# Nanobody variants against DNA polymerase III subunit epsilon

Our target was the epsilon subunit of DNA polymerase III from Aeromonadaceae, the enzyme's proofreading component. The site combined loops, strands and helices, with many acidic side chains among hydrophobic and aromatic ones.

Here is the target sequence, possibly a single domain: MLPLKRLWLARKFADSPWRHLFEPYRGDEIIAIDTETTGLDPRRADVLTIAAVPIRGRRVLTSQRLELTLGASPKLTGDSIRIHGLRHQDLGEGSPTHEALGRLLGFIQNRPLLGYHVRFDIAILSRLTREQFGFELPNRHIELAHLYRRRQLRQNPEIDPNLDFEHMARQLKVPLLARHTAFGDALTTALMYLALAPEPTLNRR

And here is the starting binder, a 115-residue nanobody: QLQLVESGGGLVQAGGSMRLSCAASYNIRYYIMGWHRQAPGKQRELVAKIDGFIPDYADSVKGRFTISRDNTKNTVYLQMNSLKVEDTAVYYCAAYSILFEKTYWGQGTQVTVSS

Predicted complex (target, then binder):
Amino acid sequence: MLPLKRLWLARKFADSPWRHLFEPYRGDEIIAIDTETTGLDPRRADVLTIAAVPIRGRRVLTSQRLELTLGASPKLTGDSIRIHGLRHQDLGEGSPTHEALGRLLGFIQNRPLLGYHVRFDIAILSRLTREQFGFELPNRHIELAHLYRRRQLRQNPEIDPNLDFEHMARQLKVPLLARHTAFGDALTTALMYLALAPEPTLNRR
Amino acid sequence: QLQLVESGGGLVQAGGSMRLSCAASYNIRYYIMGWHRQAPGKQRELVAKIDGFIPDYADSVKGRFTISRDNTKNTVYLQMNSLKVEDTAVYYCAAYSILFEKTYWGQGTQVTVSS
Repeated sequence: MLPLKRLWLARKFADSPWRHLFEPYRGDEIIAIDTETTGLDPRRADVLTIAAVPIRGRRVLTSQRLELTLGASPKLTGDSIRIHGLRHQDLGEGSPTHEALGRLLGFIQNRPLLGYHVRFDIAILSRLTREQFGFELPNRHIELAHLYRRRQLRQNPEIDPNLDFEHMARQLKVPLLARHTAFGDALTTALMYLALAPEPTLNRR
Repeated sequence: QLQLVESGGGLVQAGGSMRLSCAASYNIRYYIMGWHRQAPGKQRELVAKIDGFIPDYADSVKGRFTISRDNTKNTVYLQMNSLKVEDTAVYYCAAYSILFEKTYWGQGTQVTVSS
């Protein structure tokens, strides 16, 4: 999001529950995010599920995860909204899109979003938040595939790295969860991030 | 890289049915999956593709073929009904990566429709 647009949105939404989304993030947390959708075109696809897992320093905070099921698809079945570490009620199956997105926004705040093909997730979610709330997601984003590619090329600049999700997980010795869920993939993404992005080497005192 | 393995081909009588399967070595949710075929002496042609759960078909197979996917098994299927002799070909599974603009191919499976 352009800096001037973000500042304008901060002023426009100053008296709303969304004001904090447009403030600069100065903390140390990252949100690993994944969506399950009906397709790969963010203009056409519907979102079926959303999972978000905080990373703080070297820890993946799985007890504070968010899992959402959207009621936008008539074929959506059996999922529920679960918010850990927050005083939110679980929502039933087929939750309204507006309420689910509001809970997502309250959960992620202004923290950076980490994902695999994360620009797709940002695009599809921004289409929905624009429709429901009048703004696109202002969060910074971190692309896992880009981090992996950089590391591989630093080790051998002449290769064409395999950036498939499960290939990267295997190479980084990160477990692939047997569940094919947004949370399982968000968790795997978080673990791969930690394998690729070690702690800063300098601690100035 | 991504490996695709087709199965389910063979000999079938005209008017019959057959289901092809394509097992992928990695999660297929990030790919547009498809089936192509190549008859003897002809060029490879698209039969069907699926983007997420949204299918698209060549005109010659509409109403007879159904493409589907099972993301939990990393598998794509082609259900072929009302088979015709003209459907005789080697059928190839394909995976297209939008992010990397690459297509990955399987080795193919023979489908033979006898009159």

Every structure and outcome you'll meet was computed, and none was measured. Numbering runs sequentially along each chain, without an antibody scheme.

At the start, the binder's CDR1 loop placed Tyr26 against target Asp164 and His167, Arg29 in salt bridges with Asp34 and Asp185, and Tyr30 against Tyr116, His117 and Phe165. CDR2 met the target loop from Thr38 to Leu40, while CDR3 reached target Leu40, His117, Asp160 and Leu163. Each trial altered the best design so far, which I'll call the template.

## Trial 1

We swapped binder tyrosine 31 to arginine and isoleucine 98 to leucine, and the calculation strongly disfavored the pair. Tyr31 had only brushed target Leu40 and Asp164, while Ile98 had rested on Leu40. The variant could not be placed reliably, so neither swap could be singled out.

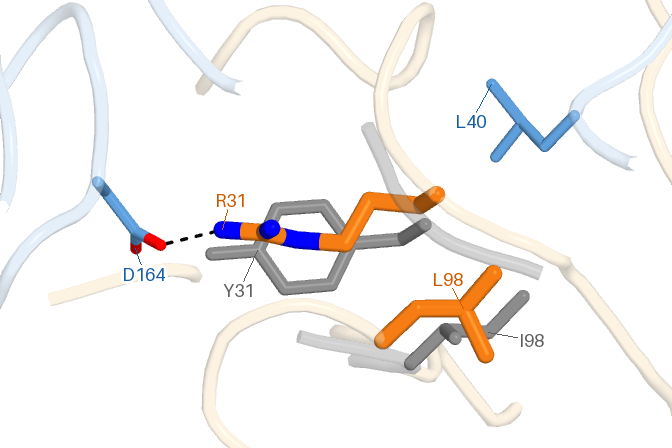
Binder tyrosine 31 to arginine and isoleucine 98 to leucine, with old side chains gray, new ones orange, and target Leu40 and Asp164 blue. Each close-up shows one of several predicted models, with close polar atoms joined by dashes; the text counts only contacts that most of the models share.

## Trial 2

Changing binder tyrosine 26 to arginine and phenylalanine 53 to leucine was expected to hurt. Tyr26 had lain against target Asp164 and His167, hydrogen bonding to the histidine, and Phe53 had met target Thr38 through packing and a backbone hydrogen bond. Losing either ring might have mattered, but there was no dependable pose to inspect.

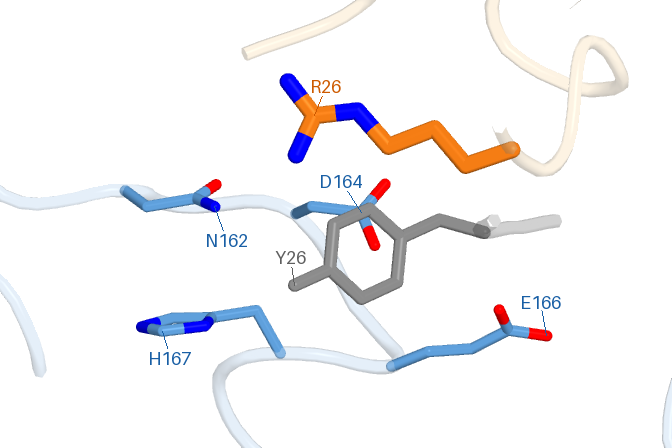
Binder tyrosine 26 to arginine, near target Asn162, Asp164, Glu166 and His167.

## Trial 3

With tyrosine 26 to asparagine and lysine 102 to isoleucine, the nanobody was expected to be a weaker binder. Asparagine offered less surface to target Asp164 and His167, and isoleucine could not replace the lysine's salt bridge to target Asp160. Either loss was a plausible cause, though the new placement was uncertain.

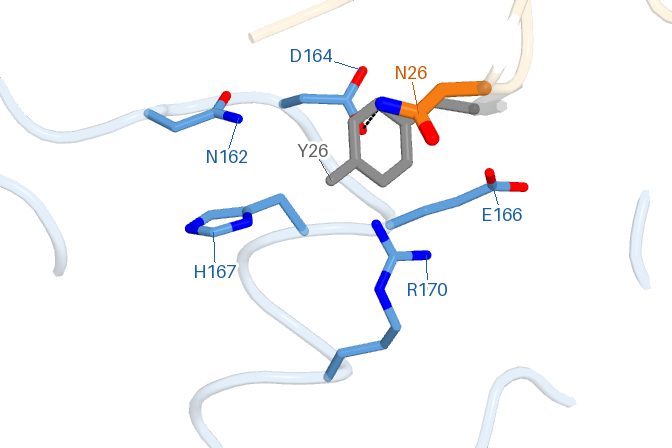
Binder tyrosine 26 to asparagine, with target Asp164, Glu166, His167 and Arg170.

## Trial 4

Next came binder phenylalanine 53 to leucine and phenylalanine 100 to leucine, which the calculation favored. Both entered the template. Leu53 kept the packing and backbone hydrogen bond with target Thr38, and Leu100 still lay against target Leu163.

Notice that the gains appeared elsewhere: binder Tyr30 hydrogen bonded to target Asp185, while binder Ile98 and Leu99 reached target His117 and Tyr116, respectively. Perhaps smaller side chains let the loops settle closer, but neither swap could take the credit alone.

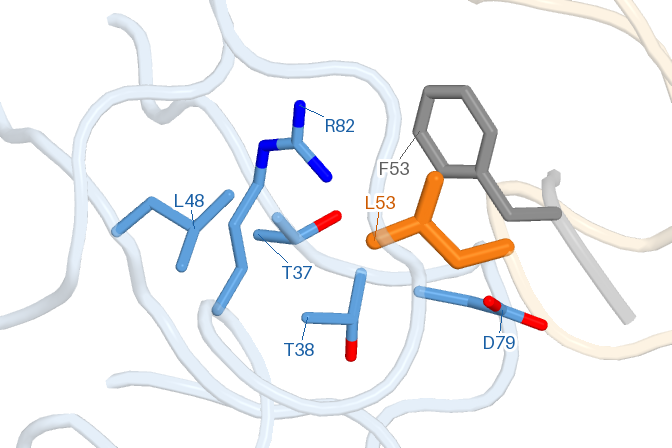
Binder phenylalanine 53 to leucine, among target Thr37, Thr38, Leu48, Asp79 and Arg82.

## Trial 5

Swapping binder tyrosine 26 to arginine and arginine 29 to tyrosine was expected to hurt. The pose shifted. Arg26 met target Asn162 and Asp164, giving up Glu166, His167 and Arg170. Tyr29 hydrogen bonded to target Glu36 and leaned on His180, but the salt bridges to Asp34 and Asp185 were gone.

Binder Tyr30 also lost target Phe165 and Asp185, and binder Asp51 approached the like charge of target Asp41. The new hydrogen bonds apparently could not repay these costs.

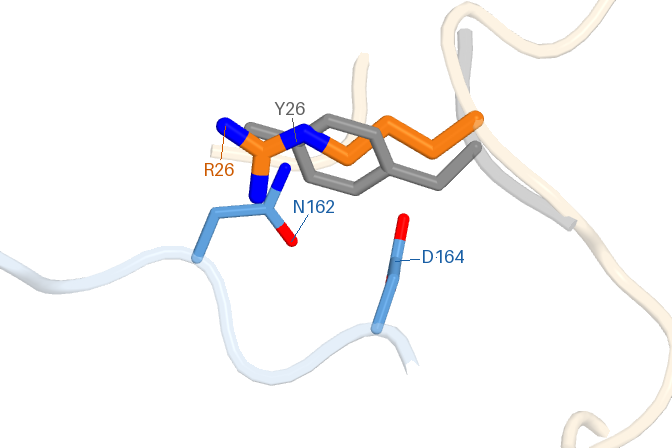
Binder tyrosine 26 to arginine beside target Asn162 and Asp164, with the old binder overlaid on the new pose.

## Trial 6

Binder arginine 29 to asparagine, together with tyrosine 30 to alanine, was heavily disfavored by the calculation. These swaps removed both the charge paired with target Asp34 and Asp185 and the ring lying against target Tyr116 and Phe165. No trustworthy pose emerged, suggesting that this part of CDR1 had served as an anchor.

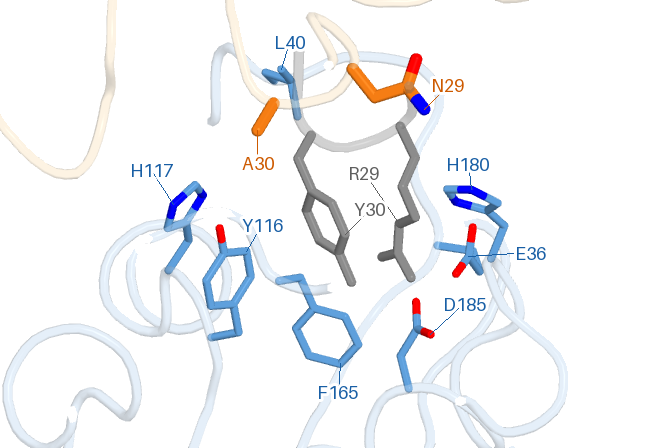
Binder arginine 29 to asparagine and tyrosine 30 to alanine, with target Glu36, Tyr116, Phe165, His180 and Asp185.

## Trial 7

We changed the nanobody's leucine 53 to glutamine and leucine 100 to isoleucine, and it was expected to be a much weaker binder. The leucines had rested on target Thr38 and Leu163, respectively. Added polarity at one position or branching nearer the backbone at the other might have interfered, but the modelled complex was too uncertain to tell.

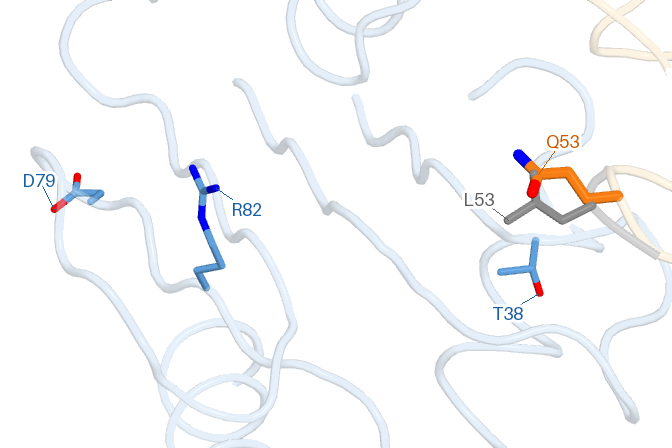
Binder leucine 53 to glutamine, near target Thr38, Asp79 and Arg82.

## Trial 8

A single swap, binder isoleucine 32 to tyrosine, was expected to hurt. Isoleucine had scarcely reached target Leu40, whereas tyrosine packed against it and hydrogen bonded to its backbone. Binder Asp51 even gained a hydrogen bond to the backbone of target Asp41. These added contacts did not explain the outcome.

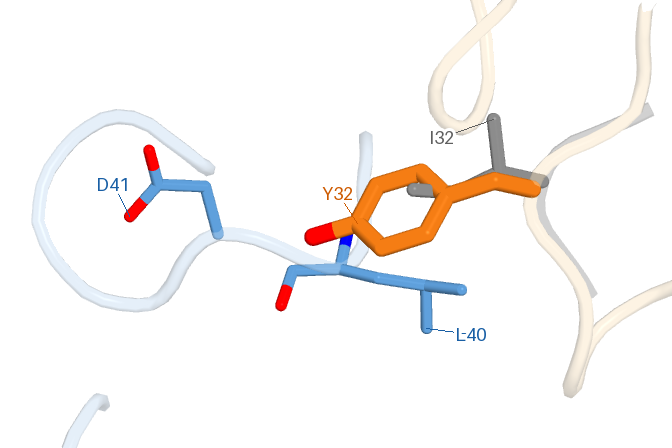
Binder isoleucine 32 to tyrosine, beside target Leu40 and Asp41.

## Trial 9

Binder isoleucine 54 to aspartate and leucine 99 to phenylalanine were together expected to help, and both were carried forward. Phe99 retained target Tyr116 and His117 and extended to Glu143 and Ala145, although binder Ile98 lost His117.

Ile54 had grazed target Thr38 and Arg44, and Asp54 grazed only the arginine. The broader ring and the complementary charge were both plausible contributors, which this trial could not separate.

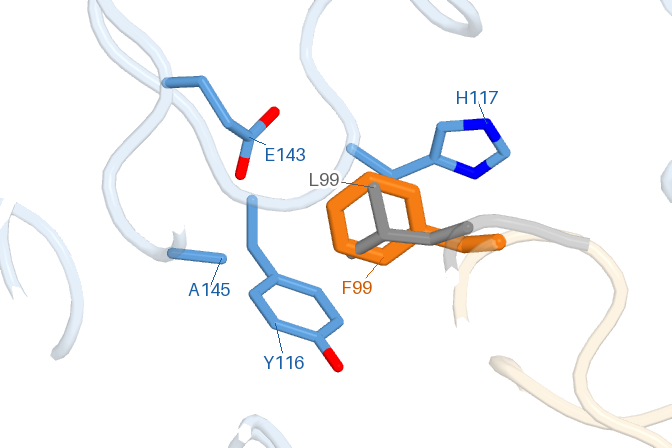
Binder leucine 99 to phenylalanine, with target Tyr116, His117, Glu143 and Ala145.

## Trial 10

When we swapped binder aspartate 51 to glycine and tyrosine 104 to phenylalanine, the calculation strongly disfavored the result. Asp51 had fitted against target Gly39 and Leu40 and hydrogen bonded to the Leu40 backbone, while glycine hardly reached either. Phe104, lacking a hydroxyl, lost the hydrogen bond to target Asp164. Either missing polar group could have been responsible.

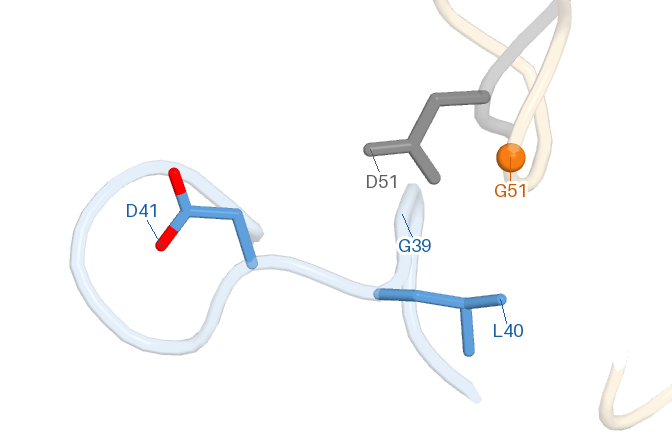
Binder aspartate 51 to glycine, alongside target Gly39, Leu40 and Asp41.

## Trial 11

With isoleucine 98 to proline, the nanobody was expected to be a stronger binder, and it became the template. By this stage Ile98 made only glancing contact with target Leu40, and proline settled against it. Because proline restricts the backbone, it may also have held CDR3 in a suitable shape.

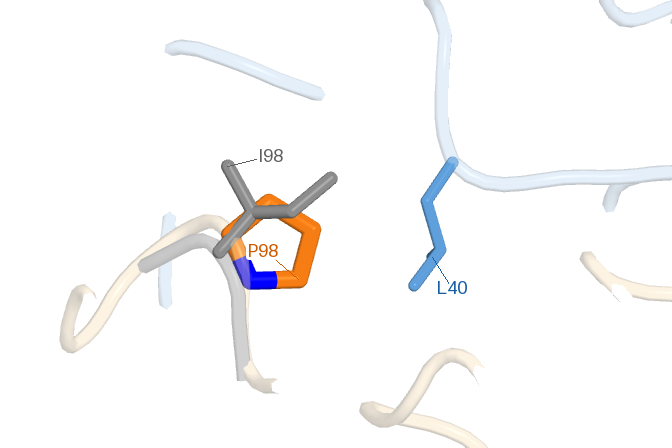
Binder isoleucine 98 to proline, next to target Leu40.

## Trial 12

Returning binder phenylalanine 99 to leucine was disfavored by the calculation. Leucine kept target Tyr116 and His117 but fell short of Glu143 and Ala145. This isolated one swap from trial 9 and supported a contribution from phenylalanine itself, probably because its ring covered more of the patch.

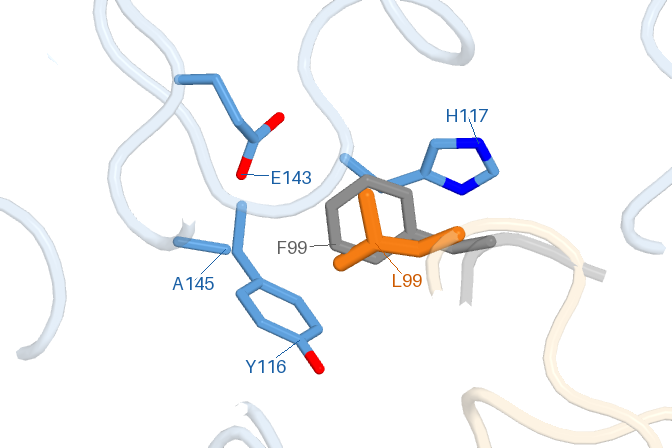
Binder phenylalanine 99 to leucine, with target Tyr116, His117, Glu143 and Ala145.

## Trial 13

Binder tyrosine 57 to asparagine was expected to make little difference, so the template stayed as it was. Neither side chain had a lasting contact with the target. A backbone hydrogen bond from binder Asn71 to target His180 disappeared without evident cost.

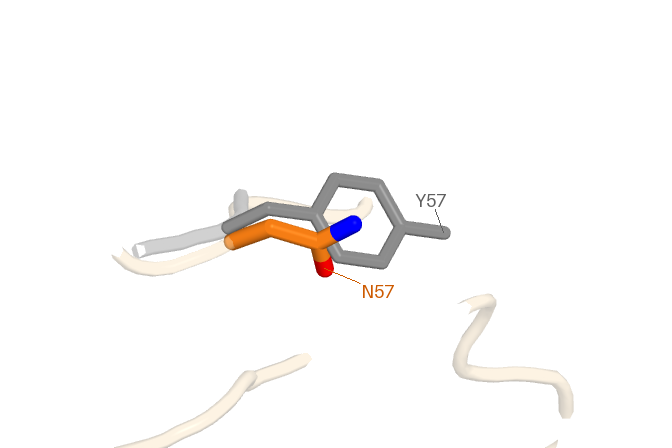
Binder tyrosine 57 to asparagine, with no target residue near enough to draw.

## Trial 14

Combining binder tyrosine 26 to arginine with phenylalanine 99 to leucine was expected to hurt badly. Tyr26 had spread across target Asp164, Glu166, His167 and Arg170, and Phe99 had covered the patch around target Tyr116. The variant found no convincing pose. Since the setback exceeded that of Leu99 alone, Arg26 probably added a cost, perhaps through lost ring packing or repulsion from target Arg170.

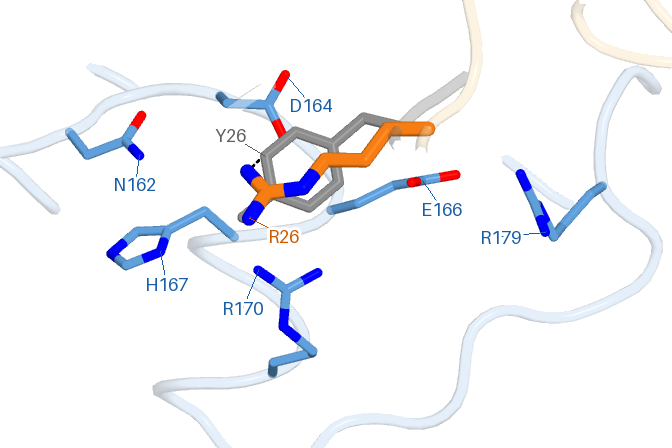
Binder tyrosine 26 to arginine, among target Asp164, Glu166, His167, Arg170 and Arg179.

## Trial 15

On its own, binder aspartate 51 to valine was strongly disfavored by the calculation. Valine only skimmed target Thr38, Gly39 and Leu40, and the hydrogen bond to the Leu40 backbone vanished. A new backbone hydrogen bond from binder Leu2 to target Asp164 did not compensate. Taken with the glycine variant, this suggested that the target loop needed a polar partner here.

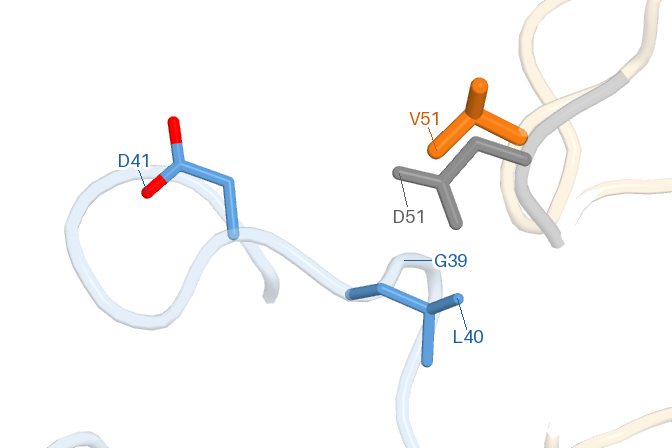
Binder aspartate 51 to valine, alongside target Gly39, Leu40 and Asp41.

## Trial 16

The nanobody carrying arginine 29 to serine and phenylalanine 99 to glutamine was expected to be a far weaker binder. Serine could not form salt bridges with target Asp34 and Asp185, and glutamine offered no ring to target Tyr116 and His117. Both losses may have counted, although the new contacts could not be established.

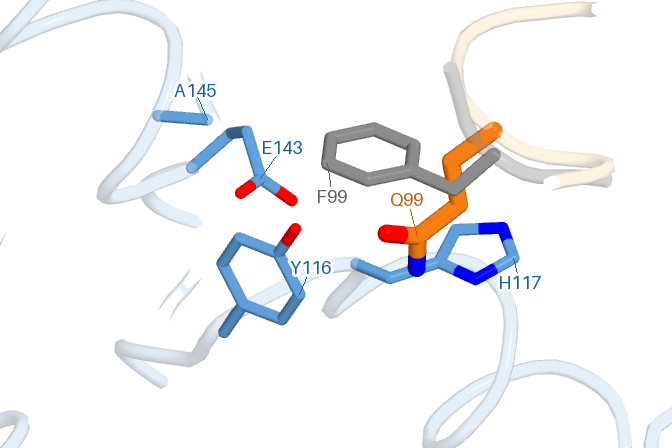
Binder phenylalanine 99 to glutamine near target Tyr116, His117, Glu143 and Ala145, with the variant overlaid on the earlier design's pose.

## Trial 17

We swapped binder tyrosine 26 to phenylalanine and tyrosine 30 to arginine, and predicted binding was about unchanged. Neither swap was kept. Phe26 retained only a light touch on target Glu166. Arg30 preserved packing against target Tyr116 and Phe165 and replaced a hydrogen bond to Asp185 with salt bridges to Asp34 and Asp185.

Elsewhere, binder Leu2 gained contact with target Asp164, and binder Asn71 lost its bond to target His180. Gains and losses may have cancelled.

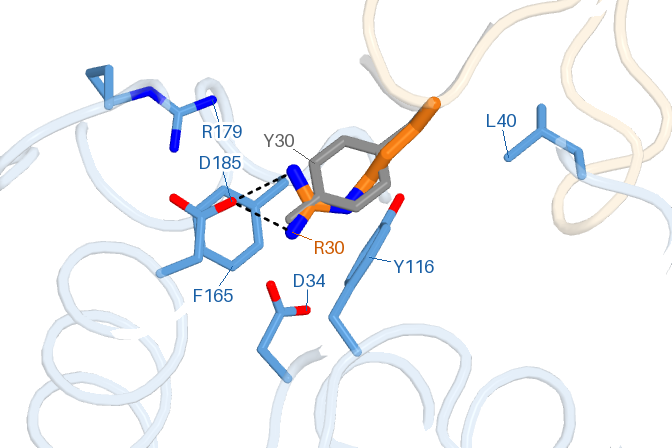
Binder tyrosine 30 to arginine, with target Asp34, Tyr116, Phe165 and Asp185.

## The overall design and its lessons

The best design was the template from trial 11: QLQLVESGGGLVQAGGSMRLSCAASYNIRYYIMGWHRQAPGKQRELVAKIDGLDPDYADSVKGRFTISRDNTKNTVYLQMNSLKVEDTAVYYCAAYSPFLEKTYWGQGTQVTVSS

It differed from the start by Leu53, Asp54, Pro98, Phe99 and Leu100, and was expected to be a much stronger binder, with moderate confidence in the predicted interface. In this final model, binder Asp54 formed a salt bridge with target Arg44.

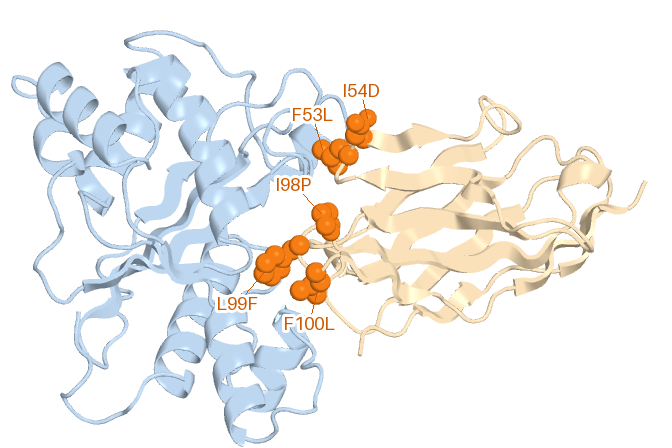
The whole final complex, with the target pale blue, the binder pale orange, and side chains that differ from the start as orange spheres.

So what did this target want? The clearest predictions favored binder aspartate at 51, bonding to the backbone of target Leu40, proline at 98 against that same leucine, and phenylalanine at 99 across target Tyr116, His117, Glu143 and Ala145.

Paired swaps gave more tentative support to binder arginine at 29 facing target Asp34 and Asp185, tyrosine at 26 along the target helix bearing His167, leucines at 53 and 100, and aspartate at 54. Binder position 30 seemed to need a large side chain that could both pack and bond, either tyrosine or possibly arginine.

The predictions argued against glycine or valine at binder position 51, leucine at 99, and combinations that removed Arg29 or put arginine or asparagine at 26. They also disfavored tyrosine at 32, even though it touched the target more closely.